# Nanobody mutations at the interface with a YdaS family protein

The target was a YdaS family helix-turn-helix protein from Burkholderiales.

Target sequence: MSTHNPSVPAIQEAIRRAGGTQSALARLLGKKQPHIYKWLHSRNPLRPENCRAIELATGVRRQDLRPDDWWVHWPELAAPAQTPTQEAEHA

Starting nanobody, numbered sequentially: QVQLQESGGGTVQPGGSLKLSCSAAPESSYIITSMGWFRQAPGQEREFVAGISWRSGSTYYADSVKGRFTISRDNAMNAVYLQMNSVKAEDTAVYYCAATVRRRSSSYPYSELYWGQGTQVTVSS

This is the structural model for those sequences.
Amino acid sequence: MSTHNPSVPAIQEAIRRAGGTQSALARLLGKKQPHIYKWLHSRNPLRPENCRAIELATGVRRQDLRPDDWWVHWPELAAPAQTPTQEAEHA
Amino acid sequence: QVQLQESGGGTVQPGGSLKLSCSAAPESSYIITSMGWFRQAPGQEREFVAGISWRSGSTYYADSVKGRFTISRDNAMNAVYLQMNSVKAEDTAVYYCAATVRRRSSSYPYSELYWGQGTQVTVSS
Repeated sequence: MSTHNPSVPAIQEAIRRAGGTQSALARLLGKKQPHIYKWLHSRNPLRPENCRAIELATGVRRQDLRPDDWWVHWPELAAPAQTPTQEAEHA
Repeated sequence: QVQLQESGGGTVQPGGSLKLSCSAAPESSYIITSMGWFRQAPGQEREFVAGISWRSGSTYYADSVKGRFTISRDNAMNAVYLQMNSVKAEDTAVYYCAATVRRRSSSYPYSELYWGQGTQVTVSS
């Protein structure tokens, strides 16, 4: 029986970047290993605040942690850069 | 690689209705994870309008369109639709279809975003 948690592949990558164990990732996040175990076995996608924490600690993108709906939580990540600022020509 | 084709844009009077369509043609190595719509008015940043998760069917709306717009999908056609009702002048914009995808067999689960070319909606009194 497989879970349909779309966050799992990116959590596994975060574990790899942290040193290859759930305990290593937990340490980077200031959490205990059972928290990581629960995330990997949850039927629900990783909550947005935990996505931000993993991104900060490991560089794994929030977009990859919530691939089905990241643009809802962080639409600014989808928008192109703002119109380029022109340098002041009259100085 | 994913191709997105939009249609249905045009001119509509305030209070009227318009339906936008977008079909996706992903290469076989990609899985669609969500589809949706953004819009961009002249001089404004592109803003989120509505989205739908492909796996769960969950729908999401910007506050500015809640209750007036409805997003829906056709799984068989890889298509998403935006029913725009009770349109207002501020709905005037280019509407962009967007899709997020993942590669089916990738060592890193990288989410990619693809855009359509846009379709103009003009609300004109």

All structures and binding effects described here were computed, and confirming them would take experiments.

## The CDR loops along the target surface

Trial 1 tested T33G+S53I+S111A. Binder T33 had hydrogen-bonded to the target's P67 backbone, S53 had grazed target D68, and S111 had bonded to target R61, D64 and W70. Calculations indicated that the set was neutral toward complex formation, so the starting design remained the current lead. A111 kept the backbone bonds to R61 and D64. New contacts, including a salt bridge from binder R102 to D68, may have offset the lost bonds to P67, D69 and W70.

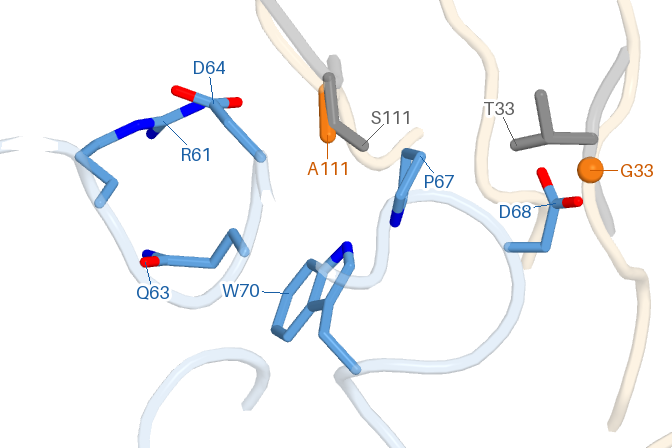
S111A and T33G near target R61, D64, P67 and W70, with old side chains in gray, new ones in orange and target residues in blue. In every panel, a dashed line is a polar contact in that particular model; the text goes by what most predictions agree on, which may be fewer bonds.

Trial 2 tested Y60R+P109L. Binder Y60 in CDR2 had hydrogen-bonded to target D69 and rested against V72, while P109 in CDR3 had touched target P9. Introducing the pair lowered predicted affinity. L109 still met P9, but R60 contacted V72 and H73 rather than pairing with acidic D69. The binder shifted and lost bonds to target P67 and D64, which probably contributed.

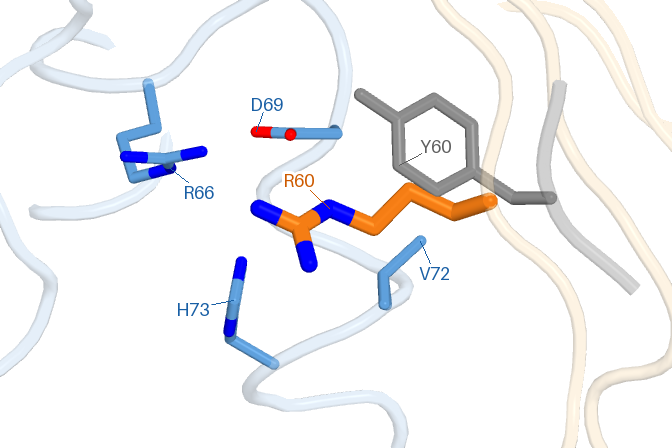
Y60R beside target D69, V72 and H73.

Trial 3 tested G36L+R102P+S111R. Binder G36 had lightly touched target W71, R102 had made no lasting contact, and S111 had bonded to target R61, D64 and W70. Against the current lead, the variant lost heavily on predicted affinity. No reliable binding arrangement emerged. Crowding at two formerly small residues, or a proline constraining CDR3, could have been responsible.

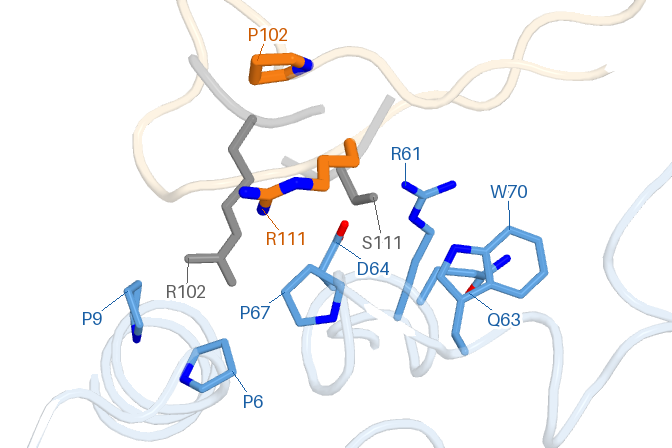
S111R and R102P with target R61, Q63, D64 and W70.

Trial 4 tested T33W+G36F+Y60M. Binder T33 had bonded to target P67, G36 had skimmed W71, and Y60 had bonded to D69. With these mutations, the computed verdict for binding was severe impairment. The complex could not be modelled with confidence. This set also enlarged G36, suggesting little room near W71, although the other mutations could equally have contributed.

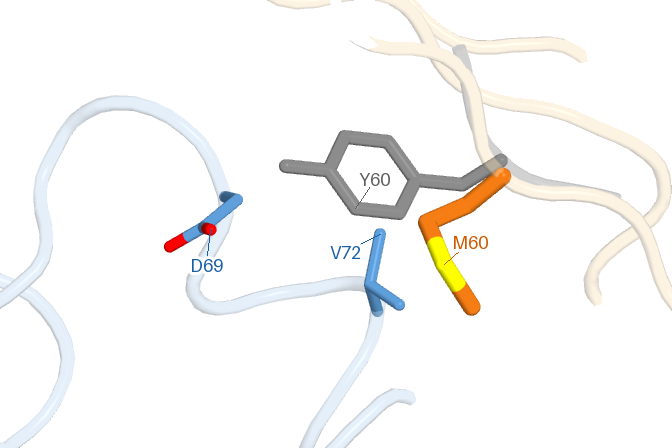
Y60M near target D69 and V72, with the variant overlaid on the earlier design's pose.

Trial 5 tested T33Y+Y108R. Binder T33 had bonded to the target's P67 backbone, and Y108 in CDR3 had lain against helical target residues E13 and D64, hydrogen-bonding to the latter. As a result of the pair, predicted affinity was neither gained nor lost, and the current lead stayed. In a shifted pose, Y33 rested on P67, while R108 only brushed E13. Placing a positive charge near acidic residues was therefore not enough to form a salt bridge.

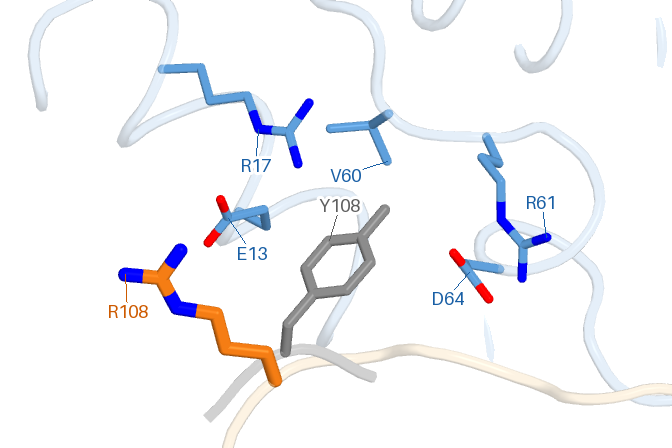
Y108R beside target E13, R61 and D64.

## CDR1 and CDR3 near target R61, P67 and W70

Trial 6 tested T33N, replacing the CDR1 threonine that had hydrogen-bonded to the target's P67 backbone. Calculations indicated that it favored complex formation, and the variant became the current lead. N33 leaned against P67 without that bond, while binder Y110 gained a hydrogen bond to target R61. The benefit may have come from a subtle reseating of the loops, since the local contact did not explain it.

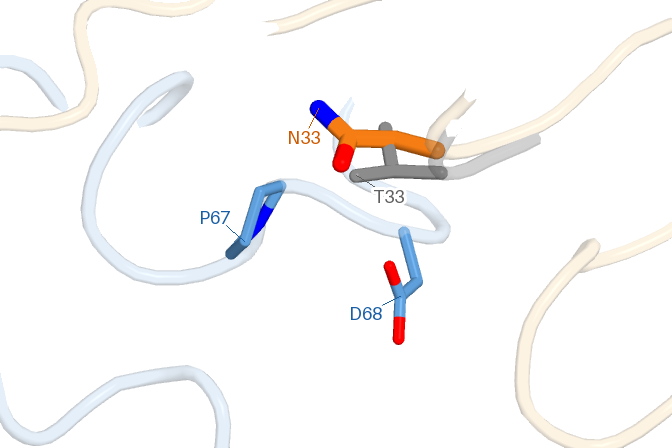
T33N next to target P67 and D68.

Trial 7 tested Y110R in CDR3, where the tyrosine had touched and hydrogen-bonded to target R61. Introducing it left predicted affinity about the same, and it was not carried forward. R110 reached target D64 but sat close to the like-charged R61, and binder P109 lost contact with target P9. Attraction and repulsion may have roughly cancelled.

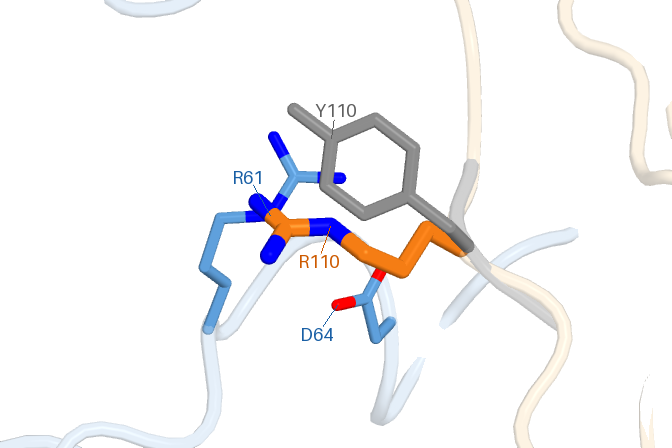
Y110R near target R61 and D64.

Trial 8 tested L113S in CDR3, where the leucine had nestled against target W70, W71 and A78. Against the current lead, the variant lost on predicted affinity. S113 kept only a faint contact with W70, and binder Y110 lost its bond to target R61. A small polar side chain probably could not cover this hydrophobic patch as leucine had.

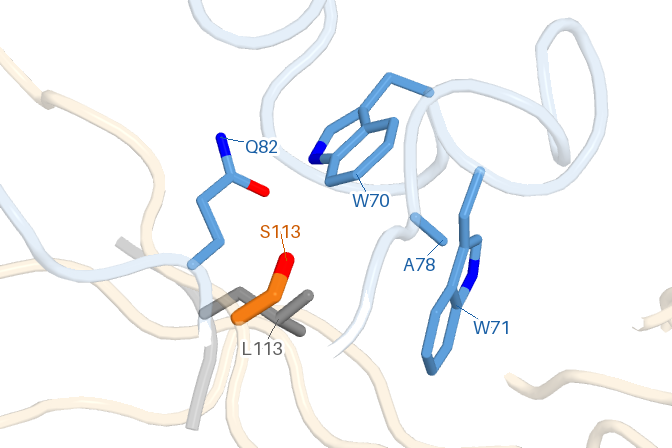
L113S facing target W70, W71 and A78.

Trial 9 tested T100A+S111N in CDR3. In the current lead, binder T100 had bonded to the target's P67 backbone and touched W70 and W71, while S111 had hydrogen-bonded to W70. The computed verdict for binding was impairment. A100 retained only W71, and N111 kept its backbone bonds but exchanged the W70 bond for one to the target's Q63 backbone. Because alanine at 111 had been tolerated in trial 1, the missing hydroxyl at 100 or the larger residue at 111 seemed a likelier cause than the lost W70 bond.

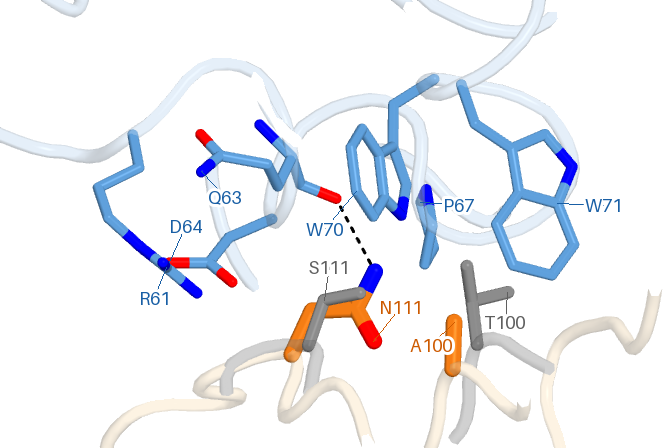
S111N and T100A around target Q63, P67, W70 and W71.

## The surface from target D64 to W71

Trial 10 tested G51S+T100S+S105G. Binder G51 in CDR2 and S105 in CDR3 had made no persistent contact, while T100 had bonded to target P67 and touched W70 and W71. As a result of the set, predicted affinity was gained, and this variant became the current lead. S51 hydrogen-bonded to W71, S100 kept the P67 bond and added one to W70, and binder S53 bonded to the target's D68 backbone. G105 remained out of contact. Small hydroxyl groups plausibly suited the polar atoms around the tryptophans, but no single mutation could be credited.

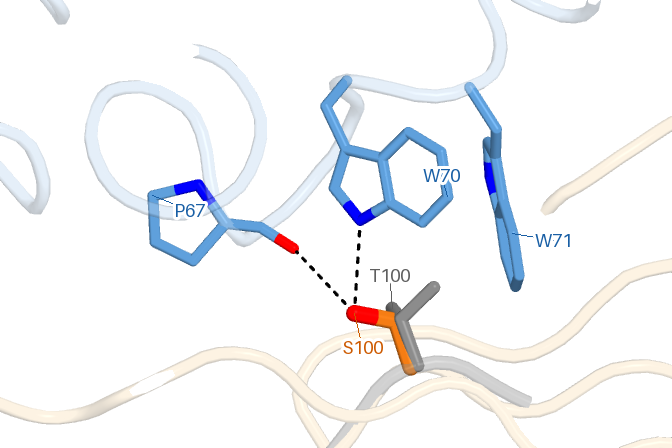
T100S beside target P67, W70 and W71.

Trial 11 tested S51N+S100T+L113F. Binder S51 had bonded to target W71, S100 had bonded to P67 and W70, and L113 had covered W70, W71 and A78. Calculations indicated that the set disfavored complex formation. F113 met the same residues, and N51 kept the W71 bond while adding one to the target's D68 backbone. However, T100 lacked the W70 bond, and binder S53 lost its bond to D68. The larger side chains may have fitted less comfortably.

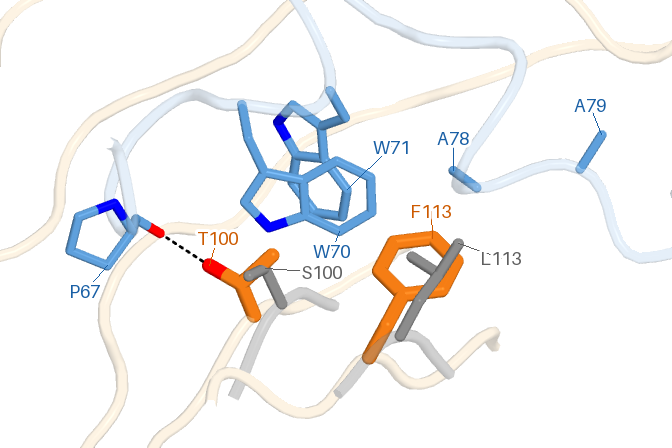
L113F and S100T near target P67, W70, W71 and A78.

Trial 12 tested S34A+Y110R. Binder S34 in CDR1 had hydrogen-bonded to the target's D68 backbone, and Y110 had rested against target R61. Introducing the pair raised predicted affinity, making this variant the current lead. A34 fitted against D68 and W71, and R110 formed a salt bridge with target D64 despite remaining near R61. Y110R alone had been neutral in trial 7, without that bridge, so the gain could have reflected A34, the altered background or their combination with R110.

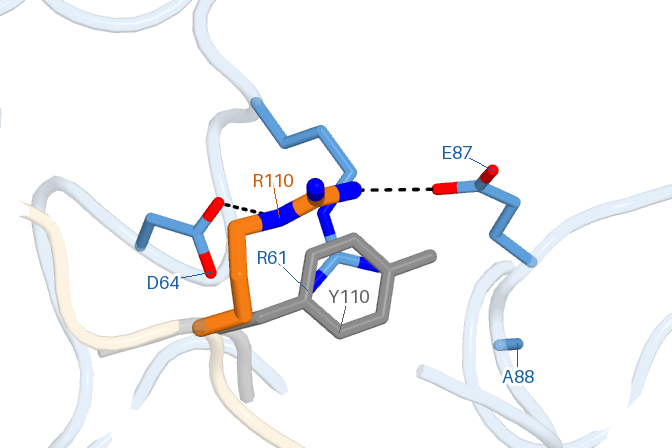
Y110R with target R61 and D64.

Trial 13 tested S51I+R110K+L113P. Binder S51 had bonded to target W71, R110 had paired with D64, and L113 had covered W70, W71 and A78. Against the current lead, the variant lost by a wide margin on predicted affinity. No dependable pose was obtained. Lysine preserved the charge, so a branched side chain at 51 or a backbone-restricting proline at 113 seemed the more likely disruption.

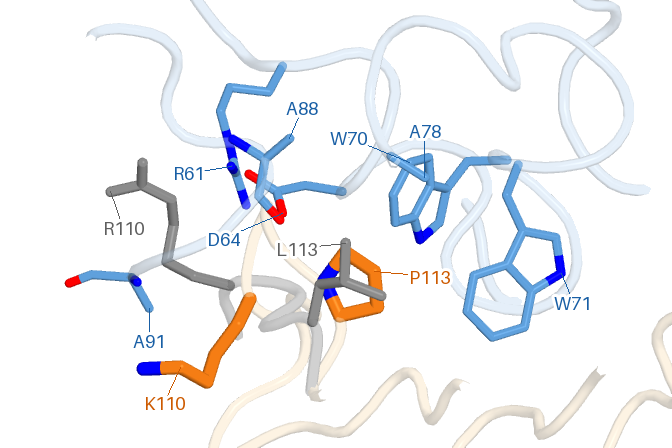
L113P and R110K near target D64, W70 and W71, with the variant overlaid on the earlier design's pose.

Trial 14 tested A34K, where the binder's alanine had sat against target D68 and W71. The computed verdict for binding was severe impairment. K34 bonded to the target's P67 backbone but formed no salt bridge with D68. Although binder S53 and S111 gained hydrogen bonds, S51 lost its bond to W71, and N33 and R46 lost contact with target P67 and A79, respectively. The long, charged side chain probably disturbed a site better suited to a small residue.

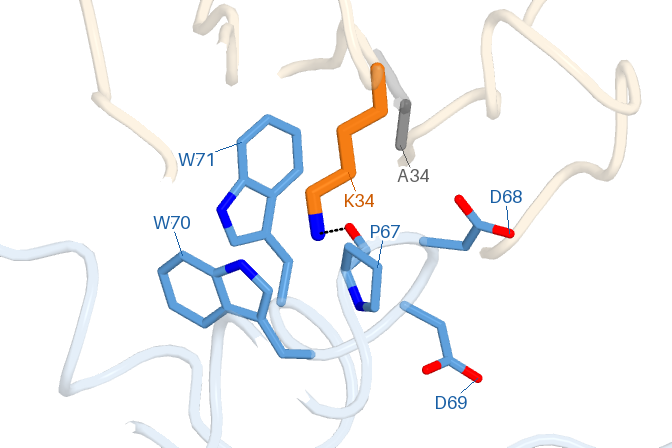
A34K among target P67, D68, W70 and W71.

## The target's N-terminal region and tryptophan patch

Trial 15 tested R55Y+S107N. Binder R55 in CDR2 had hydrogen-bonded to target H4, and S107 in CDR3 had grazed target P9. As a result of the pair, predicted affinity was essentially unchanged, and the current lead was retained. Y55 touched H4 without bonding, N107 made no steady contact, and binder R46 left target A79. These peripheral contacts apparently contributed little.

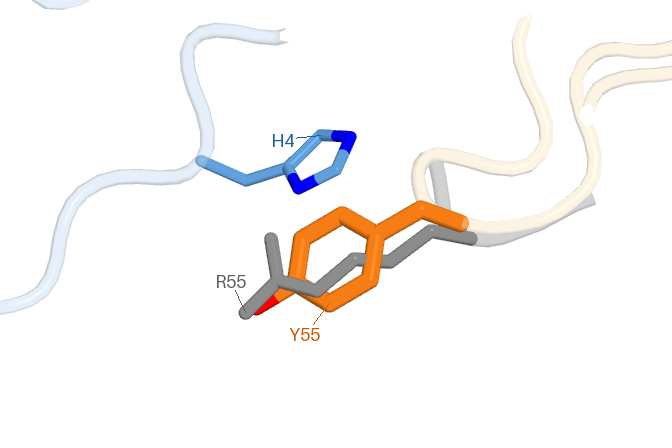
R55Y beside target H4.

Trial 16 tested A34S+S51G+R110Y, restoring the starting residues at these positions. Binder A34 had touched target D68 and W71, S51 had bonded to W71, and R110 had paired with D64. Calculations indicated that the set strongly disfavored complex formation. S34 regained its bond to the D68 backbone, but the S51 bond and the salt bridge disappeared, as did the bonds from binder S53 to D68 and S100 to target P67. This suggested a mutually supporting network, without showing which reversal mattered most.

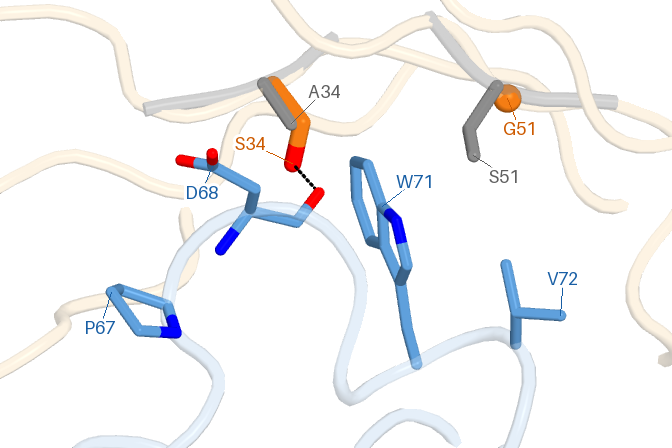
A34S and S51G near target P67, D68, W71 and V72.

Trial 17 tested Y108N+P109K+E112L in CDR3. Binder Y108 had spanned target A10, E13, V60 and D64, bonding to D64, while P109 had touched P9 and E112 had made no stable contact. Introducing the set lowered predicted affinity. K109 still met P9, but neither N108 nor L112 engaged the target. Losing the broad aromatic contact may have contributed, although Y108R had been tolerated in trial 5. Both variants that replaced P109 fared worse, so its rigidity may also have mattered.

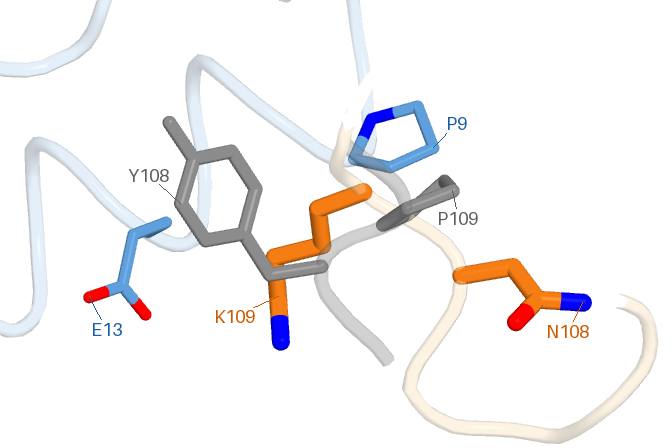
Y108N and P109K near target P9 and E13, with the old binder overlaid on the new pose.

Trial 18 tested S51W+R55N+L113F. Binder S51 had bonded to target W71, R55 had bonded to H4, and L113 had covered W70, W71 and A78. Against the current lead, the variant lost heavily on predicted affinity. It yielded no trustworthy model of the complex. Earlier variants had accommodated F113 and a change at 55, which made crowding by W51 the most plausible cause, though it was not isolated.

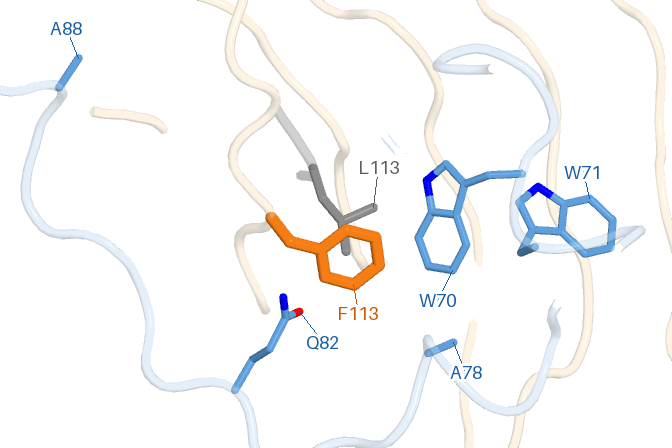
L113F near target W70, W71 and A78.

## What the target wants from a binder

The best design came from trial 12 and carried T33N+S34A+G51S+T100S+S105G+Y110R. Its interface was modelled with confidence, and its predicted binding was far better than that of the starting nanobody.

Final sequence: QVQLQESGGGTVQPGGSLKLSCSAAPESSYIINAMGWFRQAPGQEREFVASISWRSGSTYYADSVKGRFTISRDNAMNAVYLQMNSVKAEDTAVYYCAASVRRRGSSYPRSELYWGQGTQVTVSS

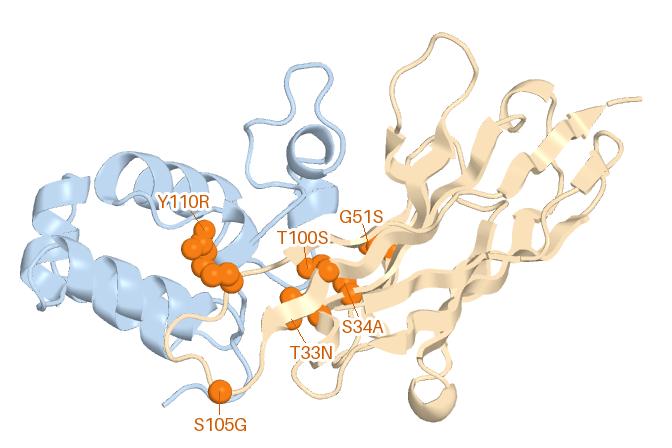
The final complex, with the target in pale blue, the binder in pale orange and side chains that differ from the start as orange spheres.

The predictions favored hydrophobic cover over target W70, W71, V72 and A78, supplied by binder L113 and A98 and framework residues F38, F48 and W115. Around that patch they favored small side chains: alanine at binder position 34, and serines at 51 and 100 that could hydrogen-bond to the tryptophans. Asparagine was preferred at 33, beside target P67. Further out, the best design used Y60 against target D69, Y108 and P109 against the N-terminal helix, and R110 and the S111 backbone to engage target D64.

The clearest changes to avoid, each predicted to weaken binding on its own, were a small polar residue at binder position 113 and lysine at 34. Enlarging positions 36, 51 or 111 and replacing Y60 or P109 were also disfavored, though only in combination with other mutations. Overall, the predictions favored a close fit around the target's tryptophans, with added charge only where it could form a salt bridge without displacing neighboring contacts.